The starting design is a nanobody that sits against a bacterial GP-PDE domain-containing protein, with CDR1 and CDR2 on a patch of helices and adjoining loops, and CDR3 reaching across neighbouring loops and strands. The structures and effects on binding described here are a prediction model's presumably reasonable guesses, and none has been measured.

Target sequence: MNIPRPELVIHRVNERARLADIPRHFGAEIDLRAEGSKLVLNHDPFKGGEYFTDWLDGYQHGLLVLNIKEAGIEAEVIRLVEARGIKRFFLLDVEFPYIYRASRAGERRIAMRYSEDEAIETVLNYHTKIDWVWIDSNTRLPLDHKTVAALQGFSTCLVCPERWGRPADIPAYAAQMRKLSFQPSAVMTALSHATTWMNALAAPVTTESIAT

Starting nanobody: EVQLVESGGGLVQPGGSLRLSCAASGFSVEYTVISWVRQAPGKGLEWIGRIIIWDLKFYNPSLKSLVTISRDNSKNTLYLQMNSLRAEDTATYYCARFGNNNPYGSTFDLSRYAYWGQGTTVTVSS

This is the structural model for those sequences.
Amino acid sequence: MNIPRPELVIHRVNERARLADIPRHFGAEIDLRAEGSKLVLNHDPFKGGEYFTDWLDGYQHGLLVLNIKEAGIEAEVIRLVEARGIKRFFLLDVEFPYIYRASRAGERRIAMRYSEDEAIETVLNYHTKIDWVWIDSNTRLPLDHKTVAALQGFSTCLVCPERWGRPADIPAYAAQMRKLSFQPSAVMTALSHATTWMNALAAPVTTESIAT
Amino acid sequence: EVQLVESGGGLVQPGGSLRLSCAASGFSVEYTVISWVRQAPGKGLEWIGRIIIWDLKFYNPSLKSLVTISRDNSKNTLYLQMNSLRAEDTATYYCARFGNNNPYGSTFDLSRYAYWGQGTTVTVSS
């Protein structure tokens, strides 16, 4: 039985030129804001950015992670993505009042957060209502066999430790996840660390000639 | 080796009740997502409900008033209690466990269940 490896999602691909430099088998994460009547891509407020519609046209990369930096734009973001036939996406950093309302109206393409400080119990309240969990690793990988069991049934995206200044943790996180028999659906990382993640996730499996 | 064995099916009158069992071996029912699923003759699979860690239970909204899922960790066994049964509840009932062979998809995606029992047949008839 072949298990697909986690999909890599490249962090902060807020410019079309940046997207063009990314291999098409990777996904992309982008930051969305309203500016007047238009949607723009920028992590920071009040700085403008490329128009989302221009960026989105002809998108052919992998999983699209749509970081919602401003409440109230969610429906328009989804409409624009669906109008272009993009099926593999989810909303990130959506306000909890939206999660409550939209999930009960059937919108499952939403991520809840889980981290050292964001409780697994809140995620479980949405087990049958949403599809995604965003796993953040502020100071450590917040997984054990109980939380891994709780996350079953969700698609998961792991936030890379190098985003928090700890790139040396990548191999250790991969090893810890193997020990837990946990395989995330995706890992968000920088393009410069993609090879490191691919190597760490490909580390040798114990063979039958090695008794344990 | 992972095994799931359903039992407790049979003939029951309309309005009656029945409790199905799912005996699991080769893994812990406590730490694994396991669902009850049914298939009426000539129909597709219908998800009934699941139980996960800490005895949290989730049900198909259309069946929620008719069924209760429970678990006995000491016997590594799940149960499906069905009440007020109707002819349309005639089906083969399965328990199924998640695999890790495809980490994408909805929590309702039946393709995520890699291990299935043989099923137990319930017939609701006068």
């Amino acid at each position: 039985m072949n298990i697909p490896r986690p999909e890599l999602v490249i962090h902060r691909v807020n410019e079309r030129a940046r997207l063009a430099d990314i291999p098409r088998h990777f996904g992309a994460e982008i930051d969305l804001r309203a500016e007047g009547s238009k949607l723009v891509l920028n992590h920071d407020p009040f700085k403008g950015g490329e128009y989302f519609t221009d960026w989105l046209d002809g998108y052919q990369h992998g999983l699209l992670v749509l970081n919602i930096k401003e409440a109230g734009i969610e429906a328009e973001v989804i409409r624009l993505v669906e109008a272009r036939g993009i099926k593999r996406f989810f909303l990130l950093d959506v306000e909890f009042p939206y999660i409550y309302r939209a999930s009960r109206a059937g919108e499952r393409r939403i991520a809840m957060r889980y981290s050292e400080d964001e409780a697994i119990e809140t995620v479980l309240n949405y087990h049958t209502k949403i599809d995604w969990v965003w796993i953040d690793s502020n100071t450590r990988l917040p997984l054990d066999h109980k939380t891994v069991a709780a996350l079953q049934g969700f698609s998961t995206c792991l936030v890379c430790p190098e985003r928090w200044g700890r790139p040396a943790d990548i191999p250790a996180y991969a090893a810890q996840m193997r020990k837990l028999s946990f395989q995330p659906s995706a890992v968000m990382t920088a393009l410069s660390h993609a090879t490191t993640w691919m190597n760490a996730l490909a580390a040798p499996v114990t063979t039958e000639s090695i008794a344990t | 080796e992972v095994q799931l064995v359903e039992s407790g099916g049979g003939l029951v009158q309309p309005g009656g009740s029945l409790r199905l069992s799912c005996a699991a071996s080769g893994f812990s029912v406590e730490y694994t997502v396991i669902s009850w699923v049914r298939q009426a003759p000539g129909k597709g699979l219908e998800w009934i409900g699941r139980i996960i860690i800490w005895d949290l239970k989730f049900y198909n909204p259309s069946l929620k008033s008719l069924v209760t899922i429970s678990r006995d960790n000491s016997k590594n066994t799940l149960y499906l209690q069905m009440n007020s049964l109707r002819a349309e509840d005639t089906a083969t009932y399965y328990c199924a466990r998640f695999g890790n062979n495809n980490p994408y998809g909805s929590t309702f995606d039946l393709s995520r269940y890699a291990y299935w029992g043989q099923g137990t047949t319930v017939t609701v008839s006068s």

Numbering runs sequentially along each chain, without an antibody scheme. In CDR2, binder I53 rests on target K146, A149 and A150, while binder W54 and L56 cover target L124. The CDR1 backbone hydrogen-bonds to target Q152.

The first mutant, Y104->T in CDR3, underperforms the starting design in silico. The tyrosine lies against target W132 and S185 and hydrogen-bonds to target E7 and the S185 backbone. With threonine, the binder cannot be placed reliably, perhaps because the short side chain lacks that reach. The starting design remains the parent, meaning the best design so far, from which each mutant is made.

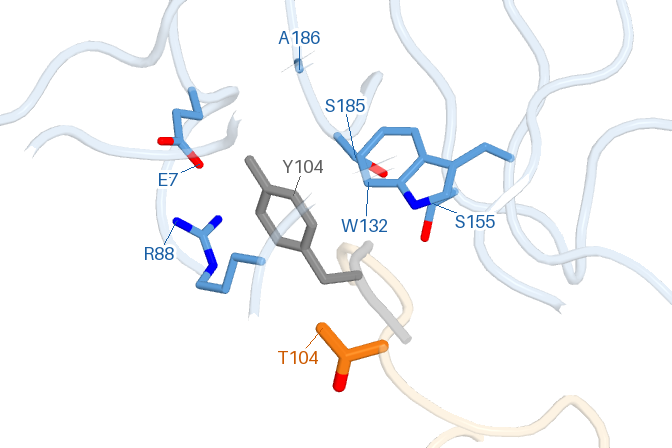
Y104->T near target E7, W132 and S185, with the old side chain gray, the new one orange and target residues blue. These views use one predicted model apiece and draw its polar contacts as dashes; the text goes by what most predictions agree on, which may be fewer bonds.

S106->F, also in CDR3, underperforms the parent by a wide margin. Serine hydrogen-bonds to target R108, whereas phenylalanine has no hydroxyl and needs far more room. Either difference could explain why no dependable pose emerges.

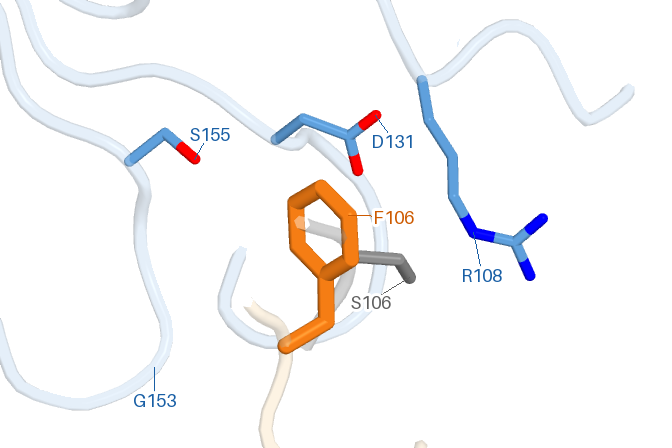
S106->F beside target R108, D131, G153 and S155.

R50->Q + Y104->T outperforms the parent and takes its place. In CDR2, glutamine hydrogen-bonds to target H127, which arginine only leaned against. The pose shifts, and binder T104 now hydrogen-bonds to target T156 and S185. CDR3 gains backbone bonds to target F154 and Q183, while binder T107 and R112 lose their bonds to target R108 and G153. Since T104 alone was unfavorable, its new arrangement seems to depend on Q50.

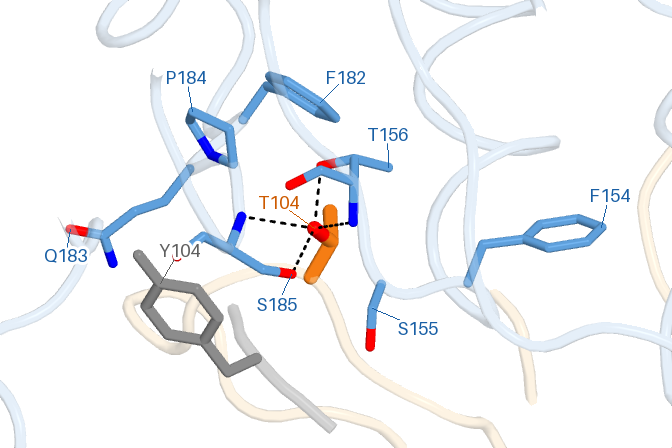
Y104->T near target T156, F182, Q183 and S185, with the old binder laid onto the new pose.

L56->W + P103->N also outperforms in silico, and both replacements are kept. In CDR2, leucine touched only target L124, but the broad tryptophan ring spans E121, L124 and N125 along that helix. In CDR3, proline lay against target R5 and Q183; asparagine instead bonds to the backbone of target V148 and uses its own backbone to engage target T156 and S185. Wider packing and added hydrogen bonds could both help, and this mutant cannot separate them.

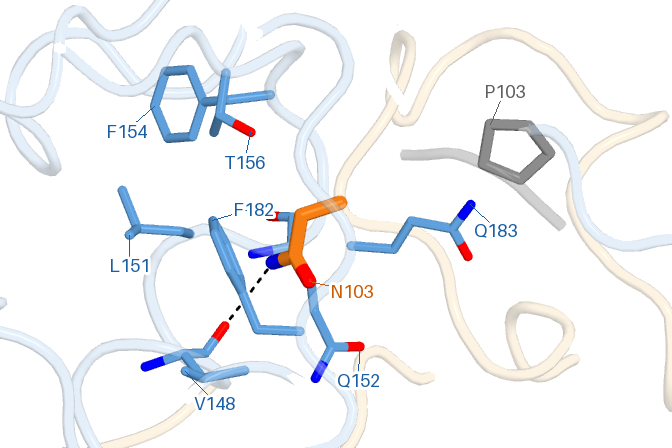
P103->N near target V148, T156 and F182, with the old binder laid onto the new pose.

With W54->F + N103->P, the design underperforms badly. Binder W54 covers target I120, L124 and K146, bridging two helices, and the smaller phenylalanine retains only K146. Proline, which cannot donate a hydrogen bond, gives up the asparagine's bonds and just grazes target Q183 and P184. Either loss may be responsible.

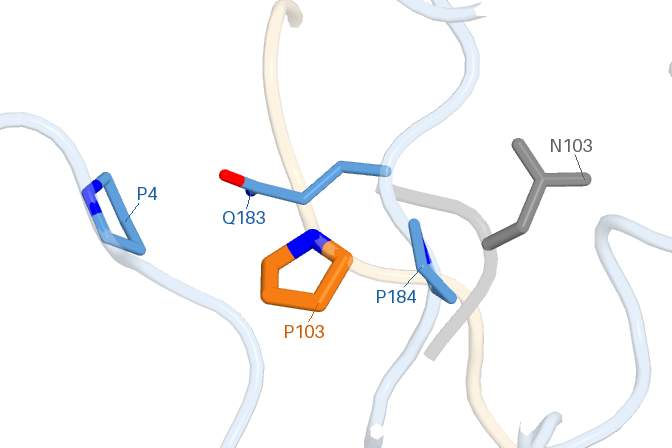
N103->P near target P4, Q183 and P184, with the old binder laid onto the new pose.

Restoring the starting residue with Q50->R underperforms the parent. Arginine still hydrogen-bonds to target H127 and even adds packing against it, so the contacts do not explain the drop. This single replacement does, however, isolate a predicted preference for glutamine, which stays.

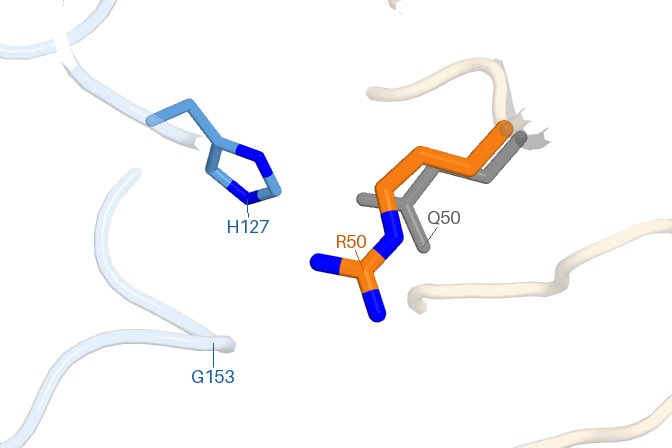
Q50->R beside target H127 and G153.

I53->D + N102->L greatly underperforms. The parent's I53 lies on a largely nonpolar helical patch, formed by target A149, A150 and presumably the hydrocarbon part of K146, while binder N102 in CDR3 hardly reaches target P4. The mutant has no trustworthy pose. Burying a charged aspartate is the likelier cause, although the leucine may contribute.

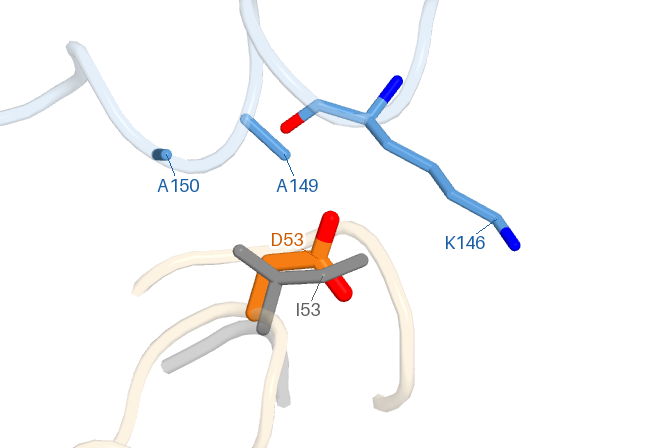
I53->D at target K146, A149 and A150, with the mutant laid onto the parent's pose.

The CDR3 pair N102->R + G105->I underperforms in silico. Arginine finds no lasting partner, and isoleucine trades glycine's backbone bond to target S155 for glancing contact with target R108, D131 and G153. Binder V33 also loses its backbone bond to target Q152. A branched side chain at 105 may restrict the loop's shape, but neither replacement is tested alone.

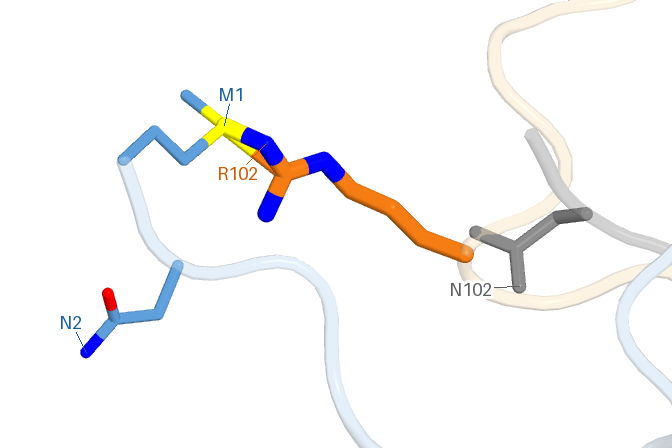
N102->R near target M1 and N2, with the old binder laid onto the new pose.

V33->W in CDR1 performs on a par with the parent and is not kept. Valine contacts only target Q152, through packing and a backbone hydrogen bond. Tryptophan preserves both, spreads onto target H127, A150, G153 and F154, and bonds to the backbone of target A149. A larger footprint evidently need not improve predicted binding.

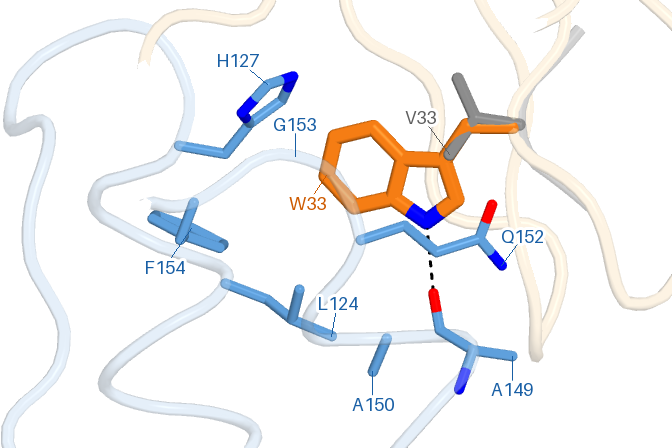
V33->W among target H127, A149, A150, Q152, G153 and F154.

I53->W underperforms by a large margin. Isoleucine fits against target K146, A149 and A150, whereas tryptophan leaves the binder's placement uncertain. Alanines let a partner come very close to a helix, so there may be no space for a large ring. Being hydrophobic does not appear to be enough here.

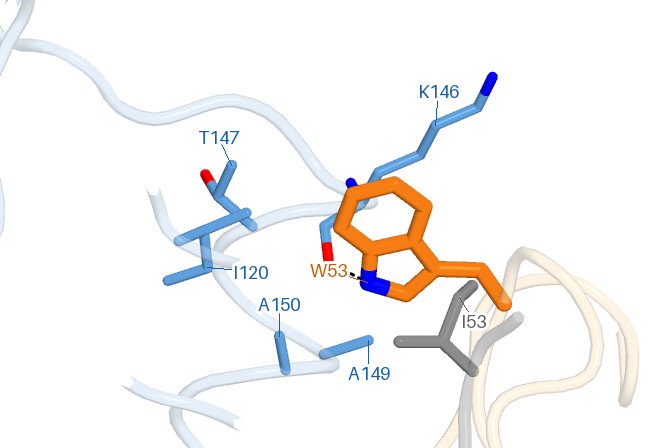
I53->W beside target I120, K146, A149 and A150.

V33->A outperforms the parent and is carried forward. Alanine keeps both the backbone bond and the packing with target Q152. Nearby, binder W54 gains contact with target A150, and binder Y31 leaves target H145. The smaller residue may let neighbouring loops settle differently, though simple crowding is a poor explanation because tryptophan was tolerated.

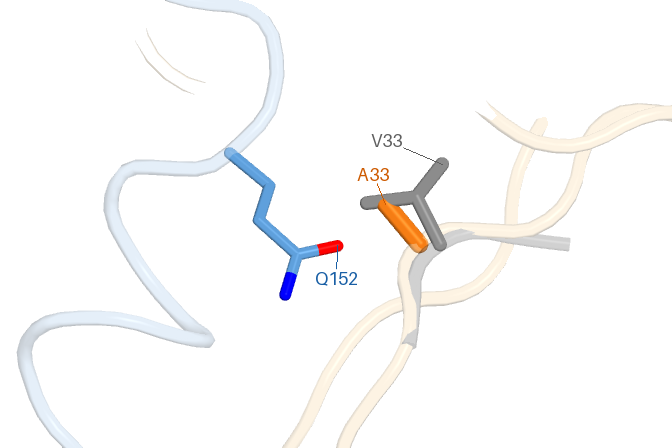
V33->A next to target Q152.

G105->N comes out about level with the parent, so glycine stays. The backbone-to-backbone bond that glycine makes here with target F154 gives way to faint contact with target G153, F154 and S155, and binder N102 and N103 lose contacts too. Why these losses cost so little is unclear.

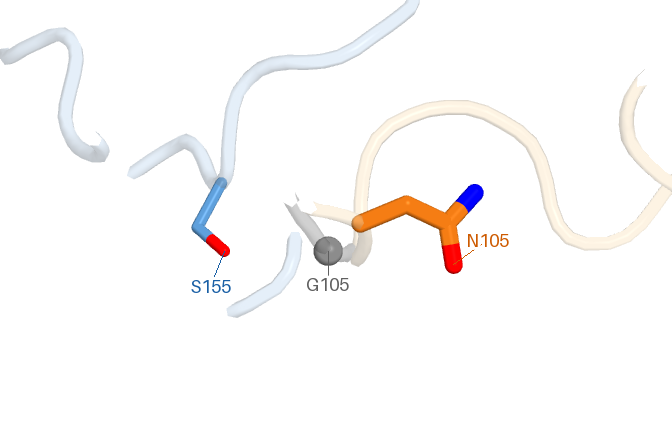
G105->N next to target S155.

In CDR2, F58->N underperforms in silico. The phenyl ring lies across target H127 and T128, and the smaller, polar asparagine reaches only T128. Binder I52 picks up contact with target H127, but binder W54 loses target A150. The result suggests that this target loop is better served by a flat aromatic surface.

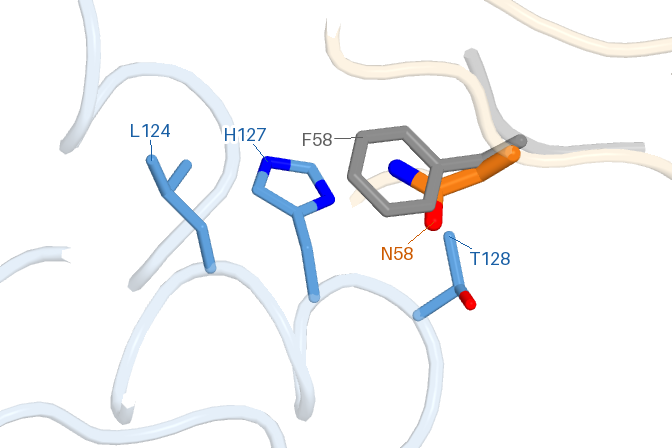
F58->N beside target L124, H127 and T128.

N103->K outperforms and becomes the parent. Asparagine was hydrogen-bonded to target L151, T156 and S185 and rested on target F182, yet lysine merely brushes target S155 and S185. The benefit may come from its neighbours: binder N101 gains a bond to the backbone of target Q183, binder N102 settles against that same residue, and binder T104 meets target W132.

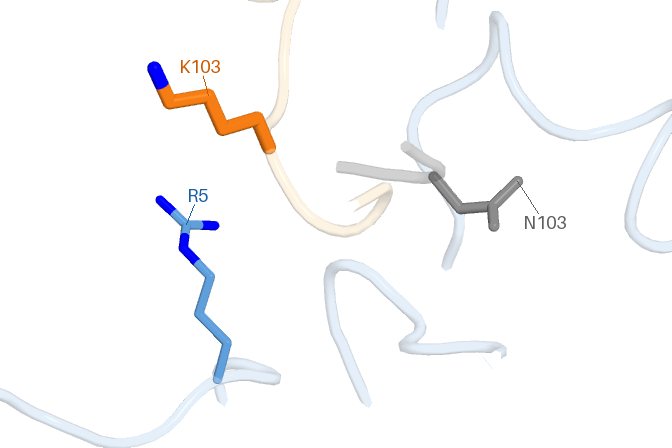
N103->K near target R5, with the old binder laid onto the new pose.

T32->S + K103->P underperforms that parent. Before and after, binder position 32 in CDR1 only skims target Q152, and position 103 only skims target S155 and S185. The losses lie elsewhere, as binder N101, T104 and W54 part from target Q183, S155 and A150, respectively. Proline may hold CDR3 in a less suitable shape, although an effect of the serine cannot be excluded.

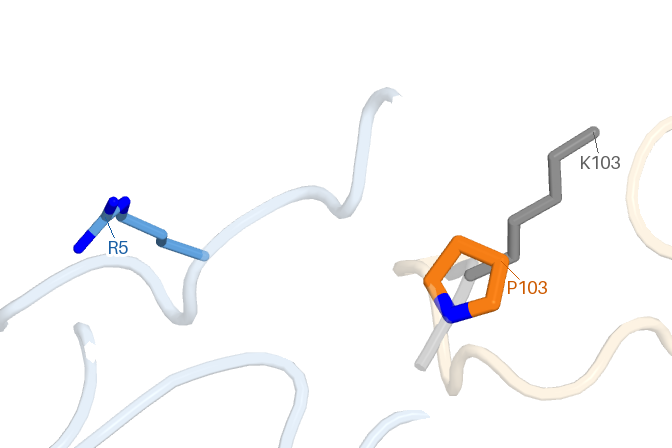
K103->P near target R5.

The best design overall is therefore the N103->K mutant, which differs from the start by V33->A + R50->Q + L56->W + P103->K + Y104->T. It far outperforms the starting design in silico, and its interface is predicted with confidence.

Final nanobody: EVQLVESGGGLVQPGGSLRLSCAASGFSVEYTAISWVRQAPGKGLEWIGQIIIWDWKFYNPSLKSLVTISRDNSKNTLYLQMNSLRAEDTATYYCARFGNNNKTGSTFDLSRYAYWGQGTTVTVSS

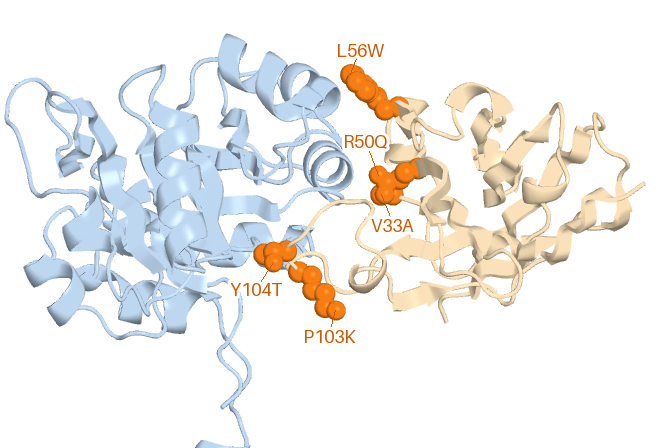
The final complex, with the target pale blue, the binder pale orange and side chains that differ from the start as orange spheres.

Against this target, the predictions favor a closely fitted, mostly hydrophobic CDR2. Binder position 53 suits a medium-sized aliphatic residue, isoleucine, against target K146, A149 and A150. Tryptophans at binder 54 and 56 cover the helix around target L124, although neither position was changed alone. Target H127 is best met by an aromatic ring at binder 58 and a neutral, hydrogen-bonding glutamine at binder 50. CDR1 holds target Q152 through its backbone, and alanine at binder 33 does best among the residues tried.

In CDR3, the predictions favor small polar residues at binder 104 and 106: threonine against target W132 and S155, provided binder Q50 accompanies it, and serine, which ends up bonded to target D131. Lysine is preferred at binder 103, apparently for how the surrounding loop sits. They argue against a large ring at binder 53 or 106, asparagine at 58 and arginine at 50. Less certainly, because the evidence comes from paired replacements, they also disfavor aspartate at 53, a smaller ring at 54, proline at 103 and isoleucine at 105.